# Side-chain changes in a nanobody against adenosylcobinamide kinase

## The starting design

The starting design is a nanobody (VHH) modelled against bacterial adenosylcobinamide kinase, with all three CDRs and part of its framework in contact. Every structure here is a prediction, and every outcome rests on a score computed for the interface rather than on a measurement.

Target sequence: MLAFVIGGIKSGKTKFALKKAEELNNSKLYYIATARVVDEEMKDRIERHKRERGEKWITIEEPIEVDGVLKKIPIGSVIIIDCLTTWLTNLLIENYDVEEKTNKLLDILLKIKTDLDLFLISNEVGLGIIPDNPLARKFIDLSGNLHQEVAQIADEVYFILCGCEIKLK

Starting nanobody, numbered sequentially rather than by an antibody scheme: EVQLQESGGGLVQAGGSLRLSCAASGRSFRNLFMGWFRQAPGKEREFVAEIIPKTGQTYYADSVKGRFTISRDNAKNTVYLQMNSLKPEDTAVYYCAAHNFDEELDFYWGQGTQVTVSS

Backbone model:
């Protein structure tokens, strides 16, 4: 099963995904964190979030090769990927081929969704005021396109607003 | 939290040059997209230039292309805007901006520095 969980900043989307994943009562829980450790502040944030999730979650820090990590996770596992917008940011910073990387991710997700329970988390960035700068416009276009493709292959789509879910699909 | 401090503004004659600096403190800028915006009296804030953190790829507004150059010094957490062939139309408050598209999508703004180009 593939669930797509999307919402604005501080919408409660991560808390919702954790709750839904834990309700499956599975002992094989994997949390793929796409945030990069670039300073002590980021390191402290990541470790705090890891402690808050508890010992039942296996945390994998992978900023780039998310598709590679997914290939190694045992069947019947529960996976959270947090998050796609951070992942896209990493691809832009490192000058990866975004189309190639997103196509590989979509292919593996479609292949494994029948063998695993996956929760993909992303930020909704297209409902706000569009910034004037070219890079922000490029990012909004790339994220919007990826979100549409993920939603197309997902079994469930949730929009999280004010800590409340709206099931779109 | 990120704090941005601009400097280098001032009065210059048309055709002259100025170099703006934006020093950052707090969060590391190595993973932040950095740029400059400007706001003339009675106008909306407009994009001027931006630079990708690691590759150094740059983008410019059409109105400044070929005259302005953005650069960064990651060791000093500083971004620069070299402004050449200045015109009276370049008169504005210039704002340094930093952002990423991480889980919070925060835009951070400096206080601004005044650039005045006299004819």
């Amino acid at each position: 099963m593939l669930a797509f969980v999307i919402g604005g900043i501080k919408s409660g989307k991560t808390k919702f995904a954790l709750k839904k994943a834990e309700e499956l009562n599975n002992s094989k829980l994997y949390y793929i964190a796409t945030a990069r450790v670039v300073d002590e502040e980021m390191k402290d944030r990541i470790e705090r979030h890891k402690r808050e999730r508890g010992e039942k979650w296996i945390t994998i820090e992978e900023p780039i090769e998310v598709d590679g990590v997914l290939k190694k996770i045992p069947i019947g596992s529960v996976i959270i990927i947090d998050c796609l917008t951070t992942w896209l940011t990493n691809l832009l910073i490192e000058n990866y081929d975004v189309e190639e990387k997103t196509n590989k991710l979509l292919d593996i997700l479609l292949k494994i969704k029948t063998d695993l329970d996956l929760f993909l988390i992303s930020n909704e960035v297209g409902l706000g005021i569009i910034p004037d700068n070219p890079l922000a416009r490029k990012f909004i276009d790339l994220s919007g396109n990826l979100h549409q493709e993920v939603a197309q292959i997902a079994d469930e789509v949730y929009f999280i607003l004010c800590g409340c879910e709206i099931k779109l699909k | 939290e990120v704090q941005l401090q601009e400097s280098g503004g001032g009065l210059v004659q048309a055709g002259g040059s100025l170099r703006l600096s934006c020093a950052a403190s707090g969060r590391s800028f190595r993973n932040l997209f950095m740029g400059w915006f400007r706001q003339a009296p009675g106008k909306e804030r407009e994009f001027v230039a931006e630079i990708i953190p690691k590759t150094g790829q740059t983008y410019y507004a059409d109105s400044v292309k070929g005259r302005f150059t953005i650069s960064r010094d990651n060791a000093k957490n500083t971004v620069y805007l070299q402004m050449n062939s200045l015109k009276p139309e370049d008169t504005a408050v210039y704002y340094c901006a930093a952002h990423n598209f991480d889980e919070e999508l925060d835009f951070y703004w400096g206080q601004g520095t005044q650039v005045t180009v006299s004819s």

The binder's Phe33, Ile52 and Phe101 gather around the target's Leu135, while its Phe37, Phe47, Glu50 and Tyr59 cover the neighbouring Asn133 and Pro134. CDR1 reaches the target's Val38 and Asp39, and Lys54 of CDR2 forms a salt bridge with the target's Glu94. CDR3 extends to the target's Thr86, Asn123 and Ile9.

Each mutant is made from, and compared with, the incumbent, the best design up to that point. All changes are in the binder.

## Glu50Arg

Glu50 in CDR2 lies against the target's Asn133 and Leu135, hydrogen bonding to the former and to the backbone of the latter. With arginine here, the mutant is expected to be a far weaker binder, and the starting design stays.

The prediction gives no reliable placement for this mutant. A carboxylate suits a backbone NH, whereas arginine is longer, positive and a hydrogen-bond donor, so it probably cannot serve the same site.

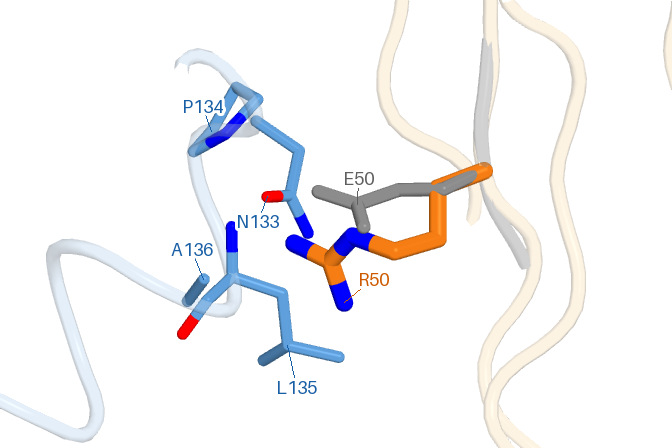
Overlay of Glu50Arg near the target's Asn133 and Leu135, with the old side chain in gray, the new one in orange and target residues in blue. Only one of the repeated predictions is pictured each time, with dashes for its possible hydrogen bonds; some don't hold up in repeat predictions, and the text doesn't count them.

## Glu104Gly

Glu104 in CDR3 only grazes the target's Ile9, Arg45 and Asn123. The glycine mutant is superior by the score and becomes the incumbent.

Gly104 just brushes the target's Ile9, but other contacts shift. The binder's Arg27 gains a salt bridge with the target's Glu41, Leu105 trades the target's Val125 for Pro131, and Phe101 loses a backbone hydrogen bond to the target's Thr89. Removing a poorly paired charge and freeing the backbone may let the loop settle better.

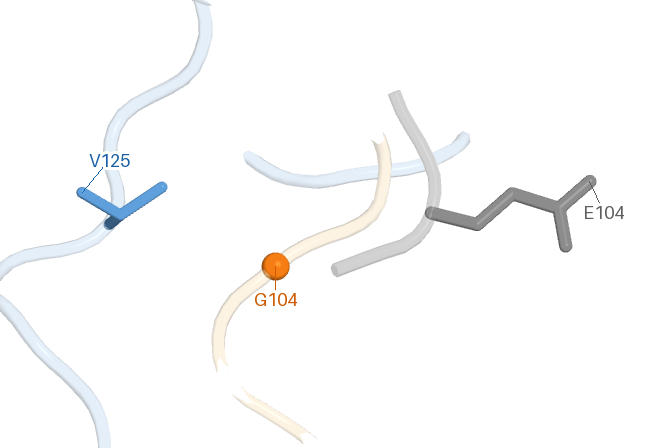
Overlay of Glu104Gly beside the target's Val125.

## Leu105Pro and Phe107His

In CDR3, Leu105 rests against the target's Pro131 and Ile140, and Phe107 against its Pro131 and Asn133. Changing both gives an inferior score, so neither is kept.

Pro105 makes only glancing contacts, and His107 retains just the target's Pro131. The binder's Glu50 also loses its hydrogen bond to the backbone of the target's Leu135. Either change could be responsible.

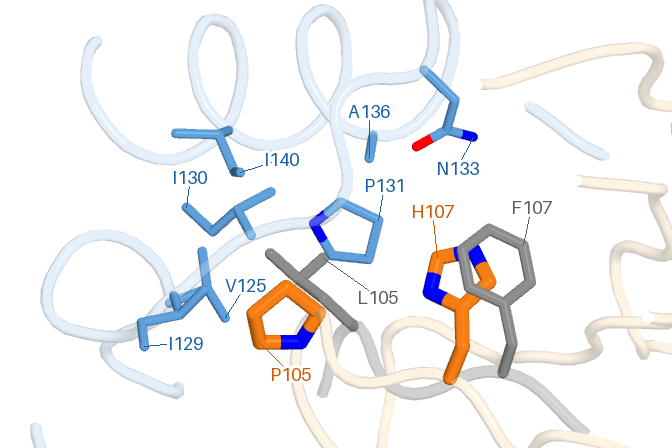
Leu105Pro and Phe107His near the target's Pro131, Asn133 and Ile140.

## Tyr59Lys

Tyr59 in CDR2 covers the target's Pro134 and Leu135. Lysine makes the mutant far inferior by the score and is dropped.

No dependable complex is predicted. An aromatic ring suits the flat, nonpolar face of a proline, and a flexible, charged chain is probably a poor substitute, particularly with the target's Lys138 nearby.

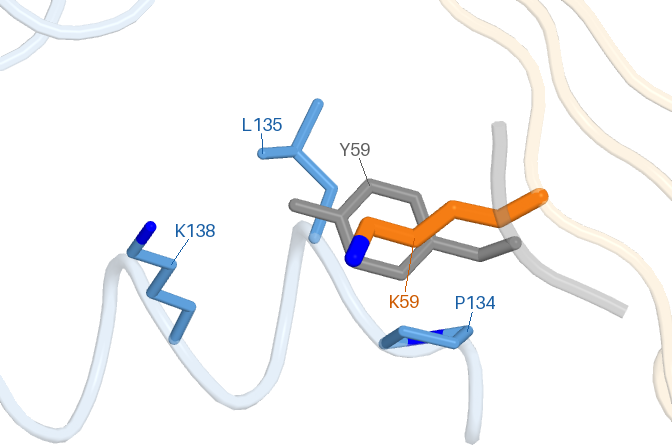
Tyr59Lys with the target's Pro134, Leu135 and Lys138.

## Leu105Pro

Here proline alone replaces the CDR3 leucine that contacts the target's Pro131 and Ile140. A weaker binder is expected, and the incumbent stands.

Pro105 merely skims the target's Ile9. Farther off, the binder's Arg27 and Pro53 lose close contact with the target's Glu41 and Ile93, respectively. In this background, proline's shorter reach and restricted backbone seem to remove useful packing without compensation.

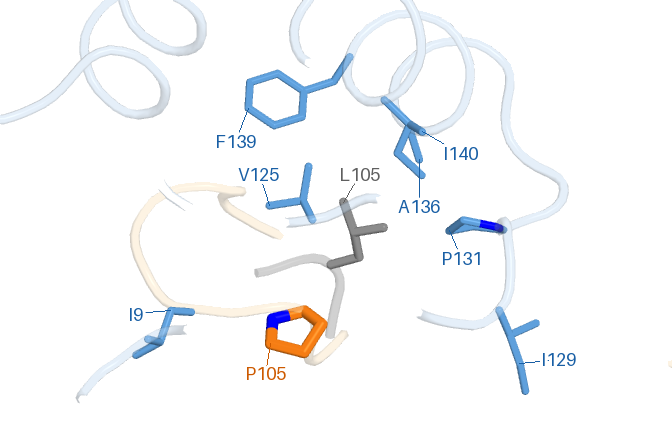
Leu105Pro among the target's Ile9, Pro131 and Ile140.

## Asn31Tyr and Thr55Ala

Asn31 in CDR1 touches the target's Val38, and Thr55 in CDR2 touches its Asn95. This mutant is expected to be a stronger binder, and both changes join Gly104 in the incumbent.

Tyr31 spans the target's Arg36, Val38 and Ile93. Ala55 stays against the target's Asn95 and adds a main-chain hydrogen bond with its Ile93, although the binder's Arg27 loses its salt bridge. The ring plausibly covers more nonpolar surface and the alanine may allow a closer approach, but their contributions cannot be separated.

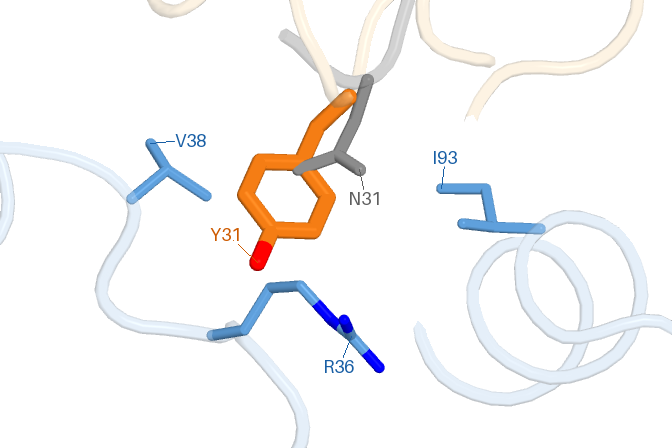
Asn31Tyr with the target's Arg36, Val38 and Ile93.

## Phe101Leu, Leu105Pro and Phe107His

Phe101 in CDR3 sits among the target's helical residues Thr89, Leu135, Ala136 and Phe139, while Leu105 and Phe107 flank the target's Pro131. The triple mutant is inferior by the score and is set aside.

Leu101 loses the target's Thr89, Pro105 has no lasting contact, and His107 only grazes the target's Asn133. The combined loss of nonpolar contact probably outweighs new packing between the binder's Asp102 and the target's Thr85.

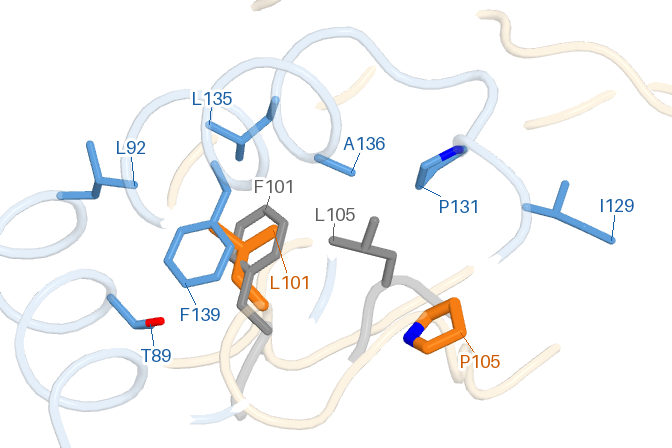
Phe101Leu and Leu105Pro near the target's Thr89, Pro131, Leu135 and Phe139.

## Ile52Thr and Leu105Pro

Ile52 in CDR2 leans on the target's Leu135, and Leu105 on its Pro131 and Ile140. The pair of changes is expected to give a weaker binder and is not retained.

Thr52 preserves its contact, but Pro105 disengages. The binder's Phe33 loses the target's Thr89, and Lys54 and Ala55 lose their links to its Ile93. Proline alone lowered the score earlier, so threonine need not be the cause.

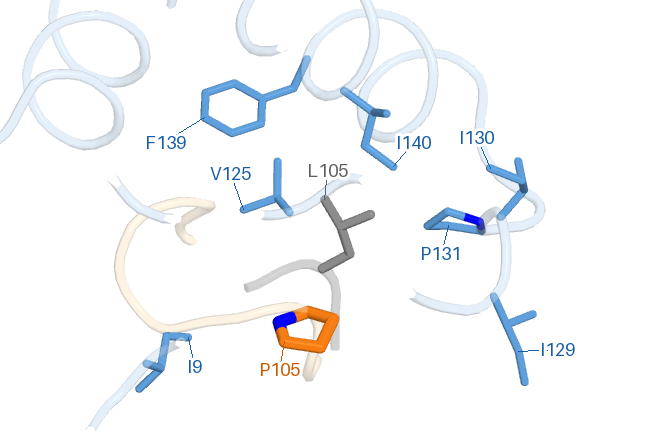
Leu105Pro near the target's Val125, Pro131 and Ile140.

## Leu105Pro and Asp106Lys

Leu105 contacts the target's Pro131 and Ile140, while its CDR3 neighbour Asp106 has no regular partner on the target. The score is inferior, leaving the incumbent in place.

Neither new residue engages the target, and the binder's Ala55 loses its main-chain bond to the target's Ile93. The reversed charge appears to offer nothing in return for the leucine's packing.

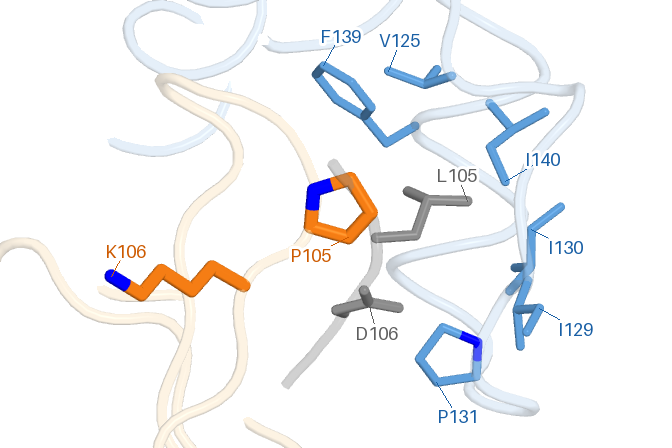
Leu105Pro and Asp106Lys near the target's Ile129, Pro131 and Ile140.

## Gln57Ile and Phe101Leu

Gln57 in CDR2 makes no consistent target contact, whereas Phe101 meets the target's Thr89, Leu135, Ala136 and Phe139. The mutant is about level with the incumbent and does not replace it.

Ile57 brushes the target's Asn95, and Leu101 keeps all of phenylalanine's partners except Ala136. Leucine may fill the site adequately here, or the isoleucine may offset a small cost.

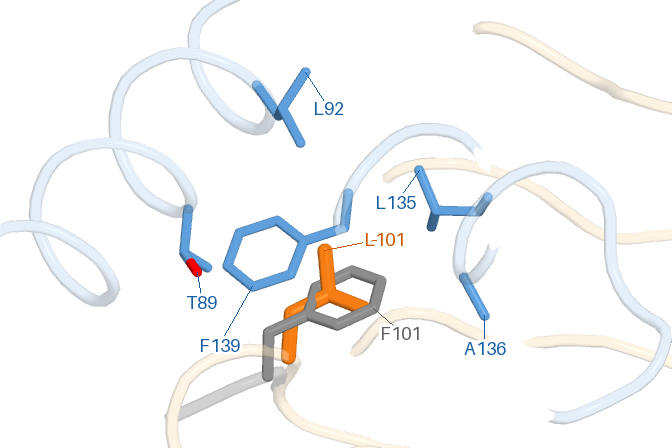
Phe101Leu with the target's Thr89, Leu135, Ala136 and Phe139.

## Ile52Thr and Gln57Ile

Both changes fall in CDR2, where Ile52 touches the target's Leu135 and Gln57 lacks a stable partner. Together they are superior by the score and are carried forward.

Thr52, β-branched like isoleucine, still meets the target's Leu135, and Ile57 lightly touches its Asn95. The binder's Phe33 loses the target's Thr89, and Ala55 loses its bond to the target's Ile93. These contacts do not explain the gain, and neither change is isolated.

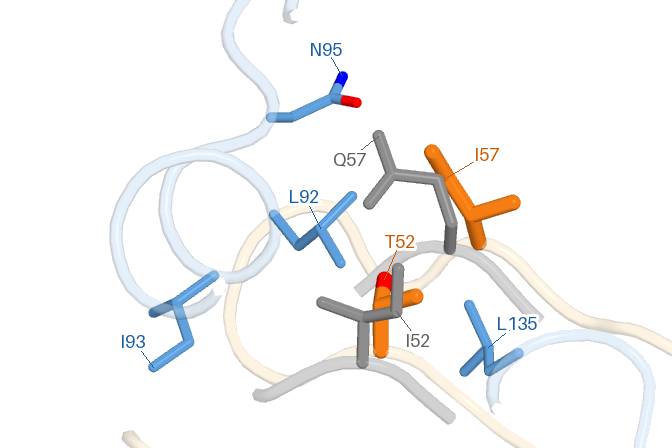
Ile52Thr and Gln57Ile near the target's Ile93, Asn95 and Leu135.

## Arg30Ser

Arg30 in CDR1 has no persistent contact with the target. Serine leaves the score essentially unchanged and is not adopted.

Ser30 is equally unengaged, which probably explains why size and charge matter little here.

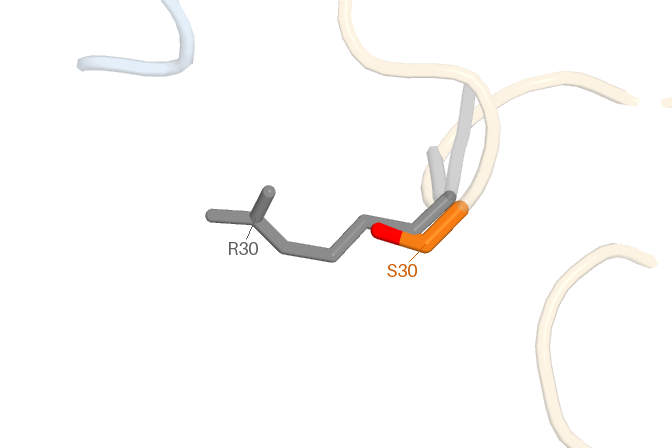
Arg30Ser, with no target residue close enough to be drawn.

## Phe107His

Histidine alone now replaces the CDR3 phenylalanine that lies against the target's Pro131 and Asn133. Predicted binding is about the same, and the incumbent keeps Phe107.

His107 loses the target's Asn133 but still rests on its Pro131. A smaller, more polar ring seems sufficient at this spot.

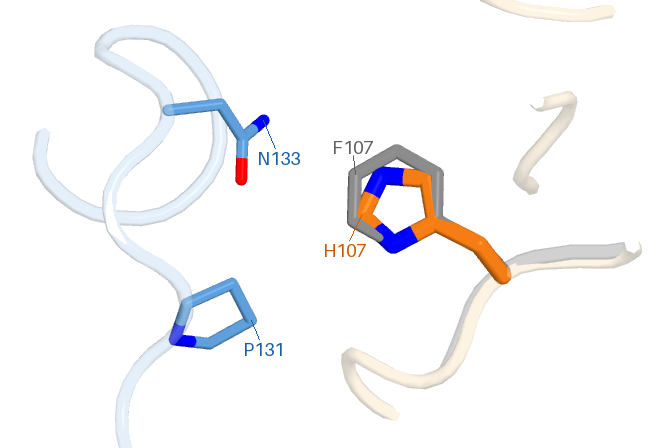
Phe107His with the target's Pro131 and Asn133.

## Asn100Leu

Asn100 in CDR3 is in marginal contact with the target's Thr89. The leucine mutant is comparable by the score, so nothing is carried forward.

Leu100 finds no lasting partner. Added hydrophobicity presumably brings little when the side chain covers no target surface.

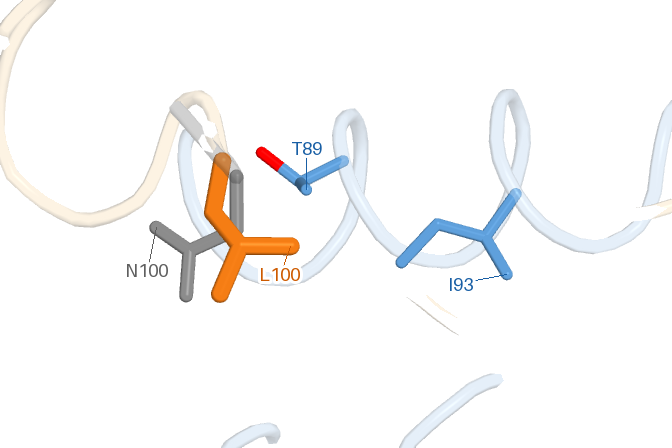
Asn100Leu near the target's Thr89 and Ile93.

## Phe101Leu and Leu105Pro

Phe101 occupies the site between the target's Thr89, Leu135, Ala136 and Phe139, and Leu105 contacts the target's Pro131 and Ile140. With both replaced, a far weaker binder is expected, and the incumbent remains.

Leu101 holds only the target's Ala136 and Phe139, and Pro105 only its Pro131. Shrinking both hydrophobic side chains may loosen CDR3, and losing contact with the target's Leu135 could account for the size of the drop.

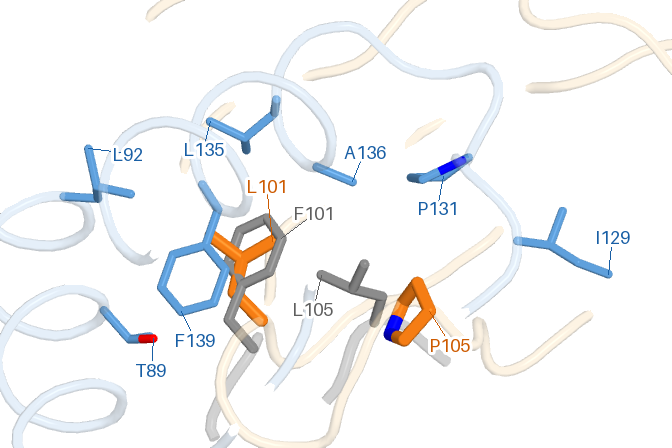
Phe101Leu and Leu105Pro near the target's Pro131, Leu135, Ala136 and Phe139.

## Asn100Ser and Phe101Leu

Asn100 skims the target's Thr89, which Phe101 contacts along with the target's Leu135, Ala136 and Phe139. This mutant is inferior by the score and is discarded.

Ser100 keeps the light contact, Leu101 loses the target's Ala136, and the framework's Phe37 loses the target's Asn133. Leucine may fill the site less well than phenylalanine, though it was tolerated alongside Gln57Ile and the serine could contribute.

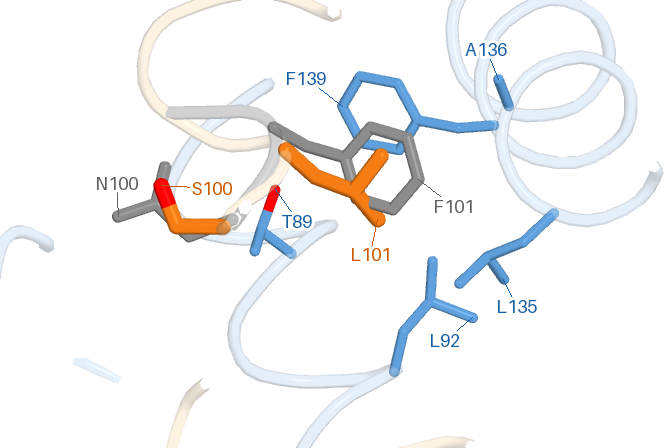
Phe101Leu and Asn100Ser near the target's Thr89, Leu135 and Phe139.

## His99Ile, Leu105Pro and Phe107His

In CDR3, His99 grazes the target's Asn133, Leu105 contacts its Pro131 and Ile140, and Phe107 contacts its Pro131 and Asn133. The mutant is expected to be a stronger binder, and all three changes enter the incumbent.

Ile99 still only grazes the target's Asn133 and Pro105 is disengaged, but His107 now hydrogen bonds to that asparagine. Ile99 may reshape the base of the loop so that this bond compensates for the lost packing. It is not tested alone, however, and the background has changed since Leu105Pro and Phe107His scored lower as a pair.

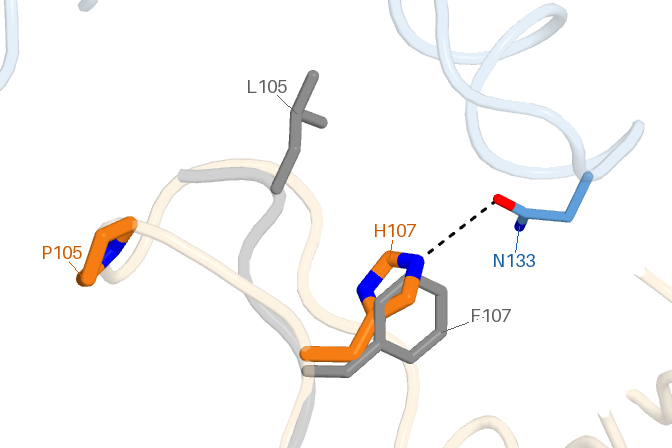
Overlay of Leu105Pro and Phe107His near the target's Asn133.

## Tyr31Phe, Phe33Val and Asp102Thr

In CDR1, Tyr31 covers the target's Arg36, Val38 and Ile93, and Phe33 its Leu92, Ile93 and Leu135. Asp102 in CDR3 hydrogen bonds to the target's Thr85, to the backbone of its Thr86 and, through its own backbone, to the target's Asn123. By the score the mutant is far inferior, and none of its changes is kept.

Phe31 loses the target's Ile93 and Val33 its Leu92. Thr102 touches the target's Phe139 but makes none of the aspartate's hydrogen bonds, and the framework's Phe37 and Phe47 also lose contacts. Both the lost polar network and the reduced packing are plausible causes.

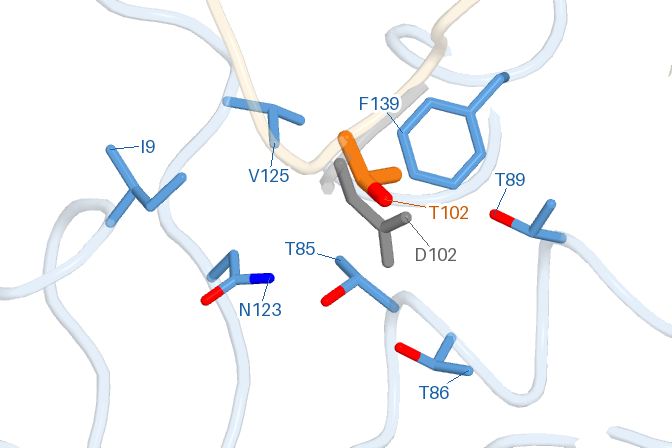
Asp102Thr near the target's Thr85, Thr86, Asn123 and Phe139.

## The final design

The best design carries Asn31Tyr, Ile52Thr, Thr55Ala, Gln57Ile, His99Ile, Glu104Gly, Leu105Pro and Phe107His. Its interface is confidently predicted, and it is expected to be a far stronger binder than the starting design.

Final sequence: EVQLQESGGGLVQAGGSLRLSCAASGRSFRYLFMGWFRQAPGKEREFVAEITPKAGITYYADSVKGRFTISRDNAKNTVYLQMNSLKPEDTAVYYCAAINFDEGPDHYWGQGTQVTVSS

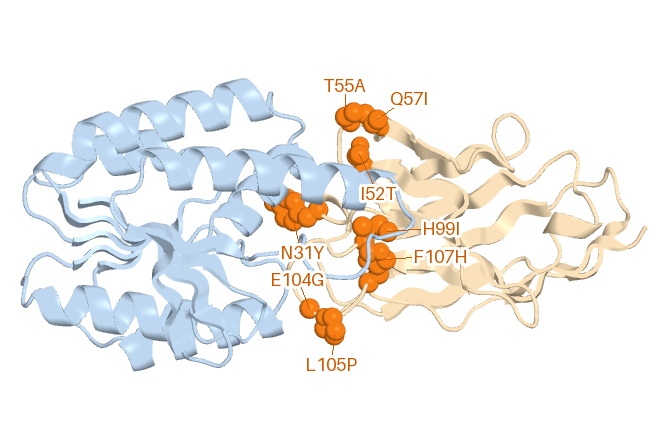
The whole final complex, with the target in pale blue, the binder in pale orange and side chains that differ from the start as orange spheres.

## What the predictions favor

The predictions favor a binder that surrounds the target's Asn133, Pro134 and Leu135. The clearest evidence supports an acidic hydrogen-bond acceptor at binder position 50 and an aromatic ring at 59, where arginine and lysine, respectively, are heavily penalized.

Evidence from combined changes favors large nonpolar side chains against the target's helices, with Phe33 at its Leu92 and Ile93 and Phe101 at its Leu135 and Phe139. It also supports Tyr31 across the target's Arg36 and Val38, and Asp102 bonded to its Thr85 and Thr86. The binder's Lys54 pairs with the target's Glu94 in both the starting and final designs but is untested.

Glycine is preferred to glutamate at binder position 104, while the single changes at 30 and 100 make little difference. Shrinking several contacting side chains at once is generally best avoided. So is proline at 105, except in the one setting where it accompanies Ile99 and a His107 that bonds to the target's Asn133.